# Antibody variants against myohemerythrin-1

The target is myohemerythrin-1 from *Phascolopsis gouldii*.

Target sequence: PFDIPEPYVWDESFRVFYDNLDDEHKGLFKGVFNCAADMSSAGNLKHLIDVTTTHFRNEEAMMDAAKYENVVPHKQMHKDFLAKLGGLKAPLDQGTIDYAKDWLVQHIKTTDFKYKGKL

Starting antibody Fv, with heavy (H:) and light (L:) chains each numbered sequentially: VH: QVQLVQSGAEVKKPGASVKVSCKGSGYYFRLFAIHWVRQAPGQRLEWIGEIFPFDGDTYYNQKFKGRVTLTVDISASTAYMELSSLRSEDTAVYYCARAAFGLYSGPFLDVWGQGTLVTVSS VL: DVVMTQSPLSLPVTPGEPASISCRSSQSLLDSDGNNYLNWYLQKPGQSPQLLIYGASNRASGVPDRFSGSGSGTDFTLKISRVEAEDVGVYYCMQTLELPYTFGQGTKVEIK

Modelled complex:
């Protein structure tokens, strides 16, 4: 498992080398950071859900266009995570924050990294 | 507050088709899979299939392959199950259910519709 | 298909006494992620099924703490520490590891 950055901010170790996806990943880190900074904020949670949903759509569109060989299991991980996010309600607890932080780090560095150079 | 409301009971003849609707409310409809499960009189629950409104992907129990079609209308927050070439053994109550997850769990059906009785008789 | 086998199929109980229901799967439901893909549902007379337990041991929201789930792999148990009149109905286990998802036969719990 990869280390969780502190402070929780995107850094170059997360780069997948597609500018739009890297920018979107930065937004996801910021979304999680903001939920952690104010766990009572329903607005921050809604924003995280919205940016995550948009990012997954964009990323999957690139995978589809490239006929990426692992697209099916990758989309399944996205579907599972979206359902988890959609079931959350503010106020969030620390366990939920820890889960989201870990999920994003591991997903990028294990699953997203597999598509480097292939989209 | 999360609800799934299904269409009313149907009586059909063998060989016909039936389309059951399932309207979700009180949650982000697009983010949760909808599963379809049936229960014939006196029998166990039987999984029919699932559809992911997010992208429309479907998975079917092979027992129903070729006879069942699952669709969604996201703007109406409604899922549909169509079963064709009906037989008397298809007489059952048909349920829709929403699939959710805990943070560290697989899927579970946390909200169920009220059920739709489909009766197939000649 | 993964076969789910429940026992007993019928369970008459006296209110206030414990009840225990077994569910066995034809293959392990413990995945490499460390989760057991087994859930428990109660279908009360004339009602839709309702979720009781997910992931073998987690109580769903609003489910009383007299309900508990345990087990891993192929053998799972649902326990009711003190049965109440409202607990009557048919209890189903369901696996969600392999398609098609499958249910046990059901265990009918009734007051004697």
């Amino acid at each position: 498992p990869f280390d969780i950055p502190e402070p929780y901010v995107w850094d170059e170790s997360f780069r997948v080398f597609y500018d739009n996806l890297d920018d979107e990943h930065k937004g996801l880190f910021k979304g999680v950071f903001n939920c952690a900074a104010d766990m009572s904020s329903a607005g921050n949670l809604k924003h995280l859900i919205d940016v995550t949903t948009t990012h997954f759509r964009n990323e999957e569109a690139m995978m589809d266009a490239a006929k990426y060989e692992n697209v099916v299991p990758h989309k399944q991980m996205h579907k599972d995570f979206l359902a988890k996010l959609g079931g959350l309600k503010a106020p969030l607890d620390q366990g939920t924050i820890d889960y989201a932080k870990d999920w994003l780090v591991q997903h990028i560095k294990t699953t997203d990294f597999k598509y480097k150079g292939k989209l | 507050q999360v609800q799934l409301v299904q269409s009313g009971a149907e009586v059909k003849k063998p060989g016909a088709s039936v389309k059951v609707s399932c309207k979700g409310s009180g949650y982000y409809f697009r983010l949760f899979a909808i599963h379809w499960v049936r229960q014939a009189p006196g029998q166990r629950l039987e999984w029919i299939g699932e559809i992911f409104p997010f992208d429309g992907d479907t998975y079917y129990n092979q027992k129903f392959k070729g006879r069942v079609t699952l669709t969604v209308d996201i703007s109406a927050s409604t899922a549909y199950m169509e079963l064709s070439s009906l037989r008397s053994e298809d007489t059952a109550v048909y349920y829709c259910a929403r699939a959710a997850f805990g943070l560290y769990s697989g899927p579970f059906l946390d909200v169920w519709g009220q059920g739709t009785l489909v009766t197939v008789s000649s | 298909d993964v076969v789910m086998t429940q026992s007993p199929l019928s369970l008459p109980v006296t209110p206030g006494e414990p009840a225990s229901i077994s569910c066995r799967s034809s293959q392990s439901l413990l995945d490499s992620d460390g989760n057991n893909y087994l859930n428990w549902y109660l279908q009360k007379p004339g009602q839709s099924p309702q979720l009781l337990i997910y992931g073998a041991s987690n109580r769903a929201s609003g489910v009383p703490d007299r309900f508990s789930g345990s087990g891993s792999g192929t053998d799972f148990t649902l326990k009711i520490s003190r049965v109440e009149a409202e607990d009557v109905g048919v209890y189903y286990c369901m696996q969600t590891l392999e398609l098609p998802y499958t249910f046990g036969q059901g265990t009918k719990v009734e007051i004697k």

Every structure and binding outcome here is a computational prediction, not a measurement.

## H:F52E and H:G102E

What happens when glutamates enter both CDR-H2 and CDR-H3?

Prediction: Computed binding goes down sharply. In the starting design, H:Phe52 rests against target Lys79 and H:Gly102 grazes target Lys84. The candidate has no reliable placement, so its contacts cannot explain the loss. The start remains the incumbent.

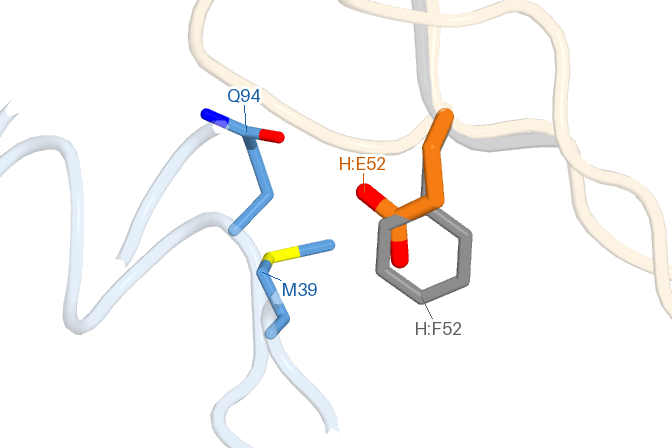
H:F52E near target Met39 and Gln94, with the old binder overlaid on the new pose (old side chain gray, new orange, target residues blue). These views use one predicted model apiece and draw its polar contacts as dashes; only those that persist from model to model count as bonds in the text.

## H:D55I and H:G102D

Suppose CDR-H2 trades an aspartate for isoleucine while CDR-H3 gains an aspartate. What follows?

Prediction: Computed binding drops steeply, and the incumbent stays. Isoleucine cannot keep the salt bridge from H:Asp55 to target Lys79, and the new pose is uncertain. Both candidates so far acidify H:Gly102, which may need to stay small or flexible, but neither isolates that edit.

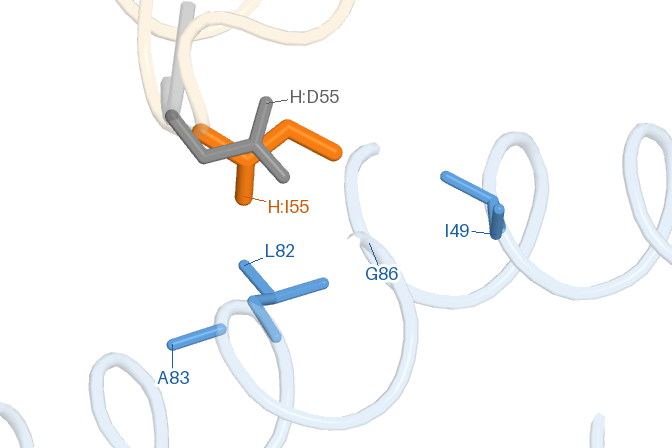
H:D55I with target Ile49, Leu82, Ala83 and Gly86, the old binder overlaid on the new pose.

## H:R30S and H:F52R

How does the antibody fare with an arginine removed from CDR-H1 and another added to CDR-H2?

Prediction: Computed binding goes far down, so neither edit is kept. Serine removes a possible repulsion between H:Arg30 and target Arg57, but H:Arg52 may create another with target Lys79, where the phenylalanine lay. Without a dependable pose, this is only an inference.

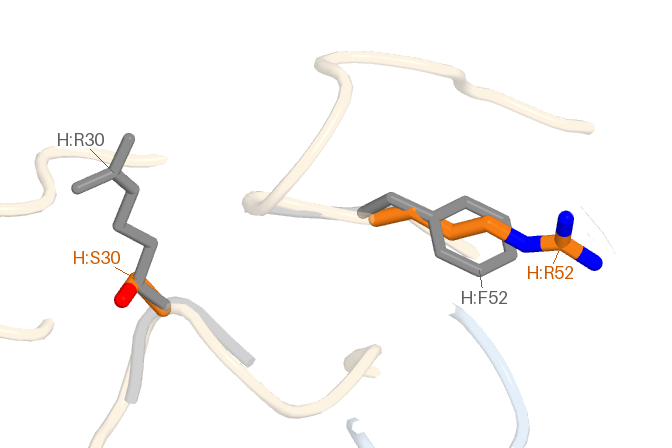
H:F52R and H:R30S, the old binder overlaid on the new pose, with no target residue close enough to draw.

## H:F54D and H:F101Y

What if a CDR-H2 phenylalanine becomes aspartate and one in CDR-H3 becomes tyrosine?

Prediction: Computed binding holds about level, and the incumbent stays. H:Phe54 lies against target Thr53, Phe56, Arg57 and Leu82, with a backbone hydrogen bond to Arg57. Aspartate keeps only Arg57, now through a salt bridge. H:Tyr101 preserves contact with target Asp80, Ala83 and Lys84 and adds a hydrogen bond to Asp80.

Elsewhere, H:Tyr28 reaches target Gly86, while H:Leu103 loses target Thr96 and its backbone bond to target Tyr99. Gains and losses plausibly cancel.

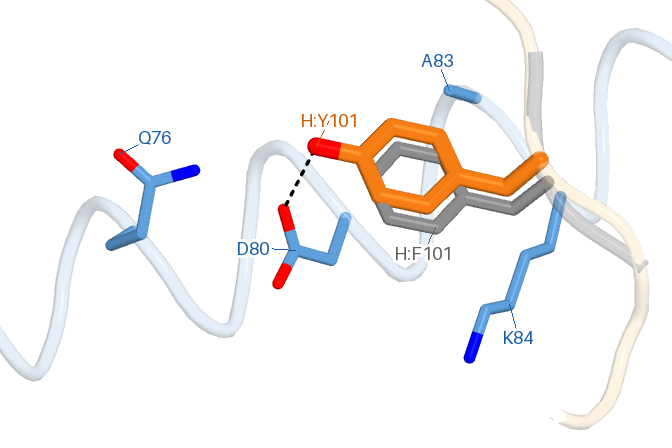
H:F101Y beside target Gln76, Asp80, Ala83 and Lys84.

## H:L31W and H:L103W

What comes of replacing leucines in CDR-H1 and CDR-H3 with tryptophans?

Prediction: A large fall in computed binding leaves the incumbent in place. H:Leu31 touches target Leu82, while H:Leu103 meets target Thr96 and Tyr99 and makes backbone hydrogen bonds to target Lys84 and Tyr99. Either tryptophan might be too bulky, but the pose is too uncertain to tell.

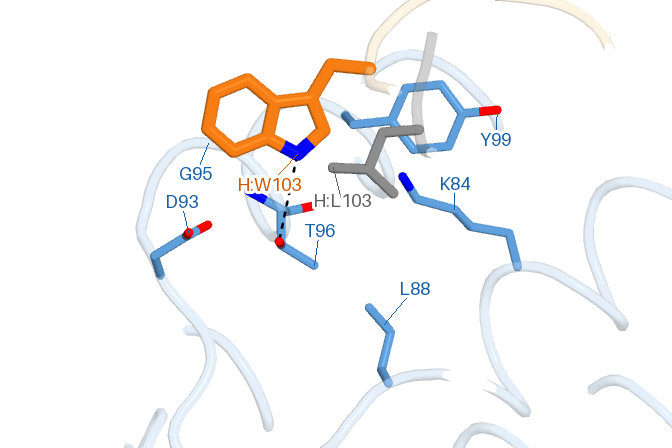
H:L103W among target Lys84, Leu88, Thr96 and Tyr99.

## H:F52Y and H:A99Y

Which way do new tyrosines in CDR-H2 and CDR-H3 move the result?

Prediction: Computed binding goes up, and this candidate becomes the incumbent. H:Tyr52 keeps a ring against target Lys79 and adds a hydrogen bond to target Gln76. H:Tyr99 brushes target Ala83, where alanine had no lasting contact. The added bond is a plausible contributor, although the edits are not separated.

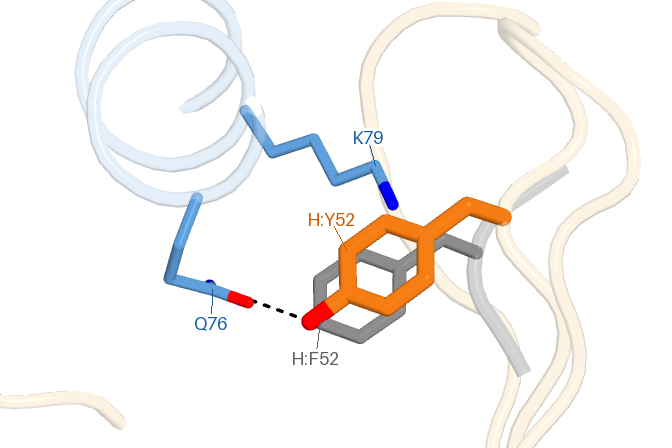
H:F52Y with target Gln76 and Lys79.

## H:G102Y and H:L103Y

And two adjacent tyrosines further along CDR-H3?

Prediction: Computed binding falls a long way, and both edits are dropped. The incumbent's H:Gly102 and H:Leu103 sit by target Lys84, with the leucine also reaching target Thr96 and Tyr99. Two rings may disrupt this close backbone approach, though no trustworthy pose shows it.

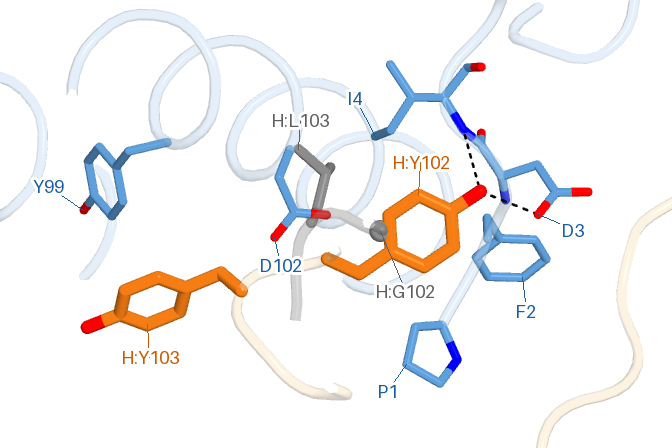
H:G102Y and H:L103Y near target Phe2, Ile4, Tyr99 and Asp102, the old binder overlaid on the new pose.

## H:F54Y and H:F101I

What do tyrosine in CDR-H2 and isoleucine in CDR-H3 do in place of phenylalanines?

Prediction: Computed binding goes up markedly, giving a new incumbent. H:Tyr54 loses target Phe56 but keeps Thr53, Arg57 and Leu82, reaches Lys79 and hydrogen-bonds to Glu60. H:Ile101 covers target Asp80, Ala83 and Lys84 as the ring did.

Nearby, H:Tyr99 gains a hydrogen bond to target Asp80, and H:Leu103 settles against target Lys84. The smaller isoleucine may let CDR-H3 seat better, but the credit belongs to the pair.

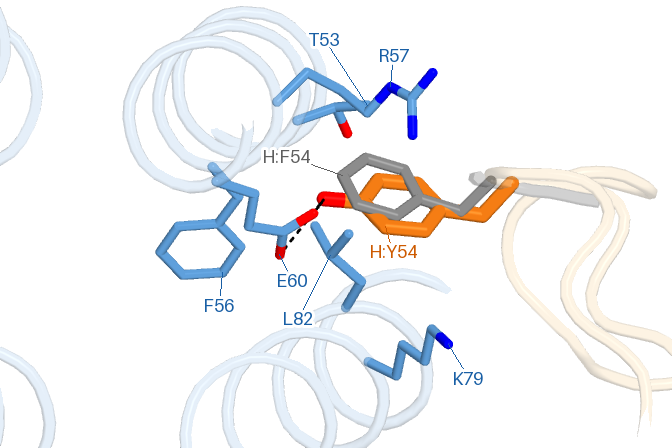
H:F54Y among target Thr53, Phe56, Arg57, Glu60, Lys79 and Leu82.

## H:R30D, H:Y54F and L:E98Q

What is the net effect of reversing a CDR-H1 charge, restoring the CDR-H2 phenylalanine and neutralizing a CDR-L3 glutamate?

Prediction: Computed binding edges up, and all three edits carry forward. Whereas H:Arg30 only skimmed target Thr53, H:Asp30 forms a salt bridge with target Arg57. H:Phe54 regains target Phe56 and the backbone bond to Arg57, giving up Glu60 and Lys79. Neither L:Glu98 nor L:Gln98 steadily touches the target.

Target Lys79 exchanges its salt bridges with H:Asp55 and H:Asp57 for one with H:Glu50 and gains contact with H:Tyr99. H:Tyr52 loses its bond to target Gln76. These trades may explain why the gain is slight.

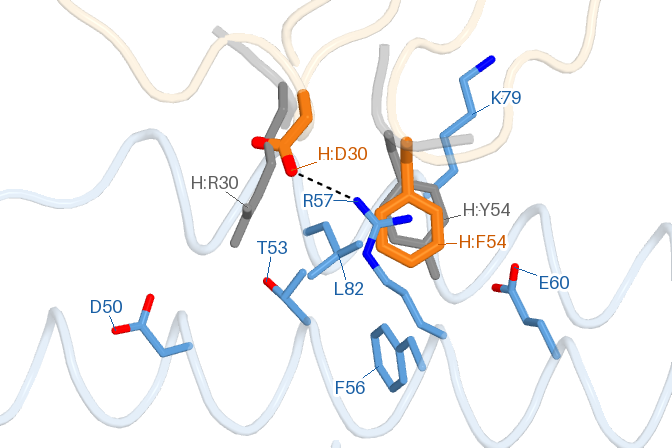
H:R30D and H:Y54F with target Thr53, Phe56, Arg57, Glu60 and Leu82.

## H:D30K, H:F54Y and H:Y99L

How about one edit in each heavy-chain CDR, to lysine, tyrosine and leucine?

Prediction: There is little change in computed binding, so the incumbent stands. H:Lys30 loses the bridge to target Arg57, and H:Leu99 loses target Lys79 and Asp80. Perhaps in compensation, H:Tyr54 hydrogen-bonds to target Glu60 and the Arg57 backbone, H:Tyr52 recovers target Gln76, and H:Asp55 and H:Asp57 replace H:Glu50 as partners of target Lys79.

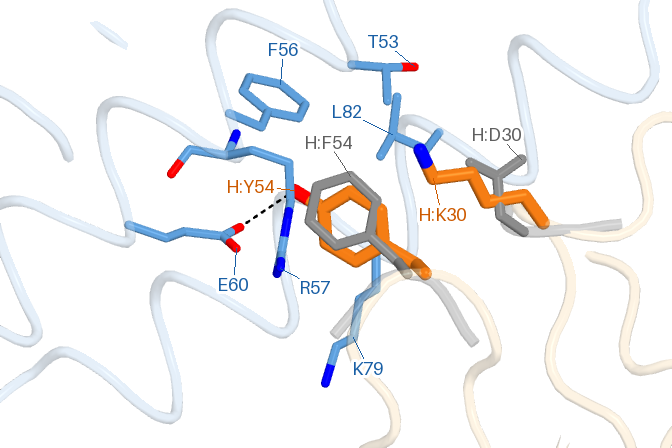
H:D30K and H:F54Y with target Thr53, Arg57, Glu60 and Lys79.

## H:D30T and H:F54D

What if threonine replaces the CDR-H1 aspartate while CDR-H2 takes an aspartate instead of a ring?

Prediction: Computed binding goes down, and the candidate is set aside. H:Asp54 takes over the salt bridge to target Arg57, which H:Thr30 hardly reaches, but the ring's contacts with target Thr53, Phe56 and Leu82 disappear. Polar contacts around target Lys79 also rearrange. Earlier, H:F54D added a bridge to target Arg57; here it merely relocates one, which may not repay the lost packing.

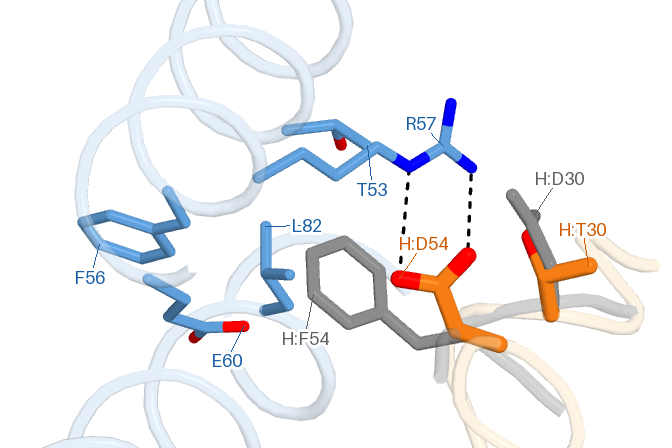
H:D30T and H:F54D with target Thr53, Phe56, Arg57 and Leu82.

## H:Y28M, H:D57Y and H:L103Y

Where does methionine in CDR-H1 lead, alongside tyrosines in CDR-H2 and CDR-H3?

Prediction: Down goes computed binding, by a wide margin, and the incumbent remains. H:Tyr28 had lain against target Ile49 and Gly86, while H:Asp57 only grazed target Lys75. The candidate cannot be placed reliably. Every candidate replacing H:Leu103 with an aromatic fares this way, suggesting limited room by target Lys84, Thr96 and Tyr99, though other edits always accompany it.

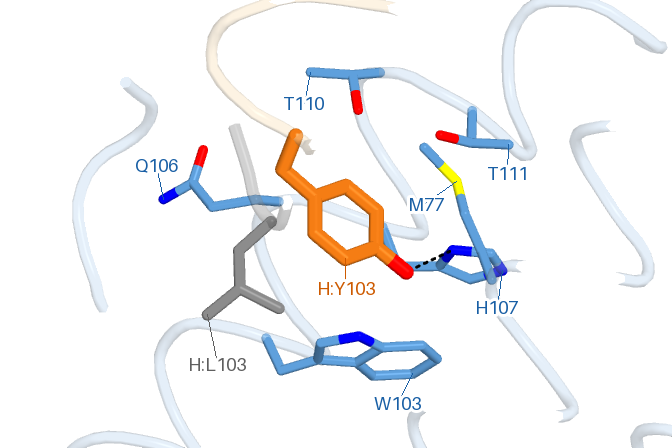
H:L103Y near target Met77, Trp103, Gln106 and His107, the old binder overlaid on the new pose.

## H:F54Y and H:I101V

How does the CDR-H2 tyrosine perform when paired with valine in CDR-H3?

Prediction: Computed binding declines, and neither edit stays. H:Tyr54 bonds to target Glu60 and reaches Lys79 but loses Thr53 and Phe56. The shorter H:Val101 loses target Ala83, and H:Glu50 and H:Tyr99 release target Lys79, although new contacts appear elsewhere. Since H:Tyr54 also occurs in improved and level candidates, valine is the likelier cause.

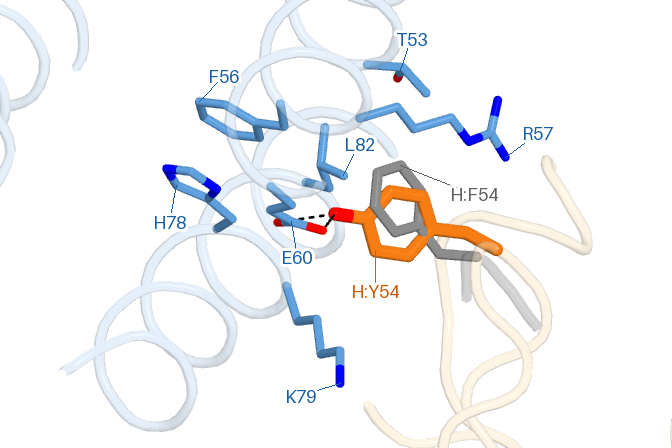
H:F54Y among target Thr53, Phe56, Arg57, Glu60, Lys79 and Leu82.

## H:L31F and H:Y52F

What results from new phenylalanines in CDR-H1 and CDR-H2?

Prediction: Computed binding is essentially unchanged, and the incumbent is retained. H:Phe31 adds target Ile49 and Gly86 to the leucine's contact with Leu82. H:Phe52 keeps target Lys79 and adds Leu82, and H:Asp57 bridges to target Lys75. However, H:Phe54 loses target Thr53 and H:Leu103 loses target Thr96, possibly offsetting those gains.

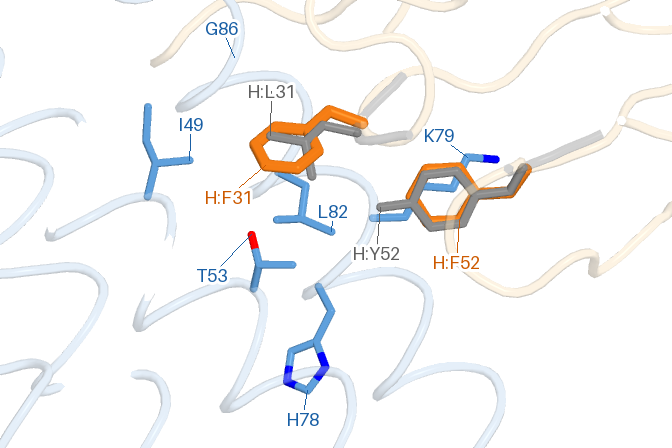
H:L31F and H:Y52F with target Ile49, Lys79, Leu82 and Gly86.

## What does this target want from a binder?

The best design overall carries H:R30D, H:F52Y, H:A99Y, H:F101I and L:E98Q. Its computed binding is far above the start's, and its interface is confidently modelled.

Final sequence: VH: QVQLVQSGAEVKKPGASVKVSCKGSGYYFDLFAIHWVRQAPGQRLEWIGEIYPFDGDTYYNQKFKGRVTLTVDISASTAYMELSSLRSEDTAVYYCARYAIGLYSGPFLDVWGQGTLVTVSS VL: DVVMTQSPLSLPVTPGEPASISCRSSQSLLDSDGNNYLNWYLQKPGQSPQLLIYGASNRASGVPDRFSGSGSGTDFTLKISRVEAEDVGVYYCMQTLQLPYTFGQGTKVEIK

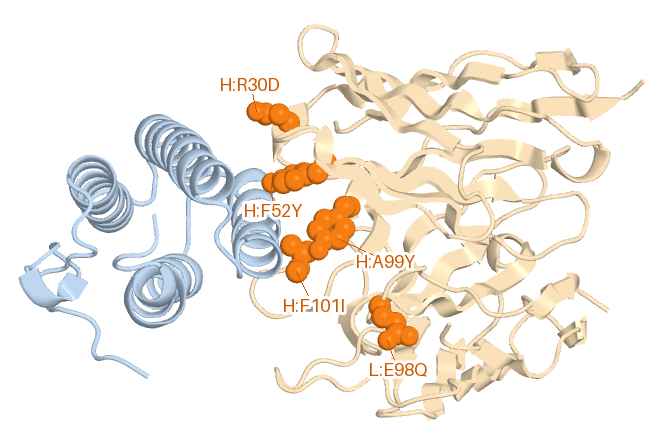
The final complex, with the target pale blue, the binder pale orange and side chains that differ from the start as orange spheres.

The predictions favor hydrophobic heavy-chain side chains laid across the target's helices. H:Tyr28, H:Leu31 and H:Phe32 cover target Ile49, Leu82, Ala83 and Gly86. A ring suits H:54, either phenylalanine reaching target Phe56 or, depending on accompanying edits, tyrosine reaching Glu60. H:Ile101 spans target Asp80, Ala83 and Lys84, while H:Leu103 and H:Tyr104 meet target Tyr99.

Around these, the predictions favor tyrosine or phenylalanine at H:52 and complementary polar partners: H:Asp30 for target Arg57, H:Glu50 for target Lys79 and H:Tyr99 for target Asp80. Other polar arrangements can do about as well.

They disfavor charge at H:52, shortening H:Ile101, acidic or bulky replacements for H:Gly102, and aromatics in place of H:Leu103. Each of these cautions is inferred from edits made in combination.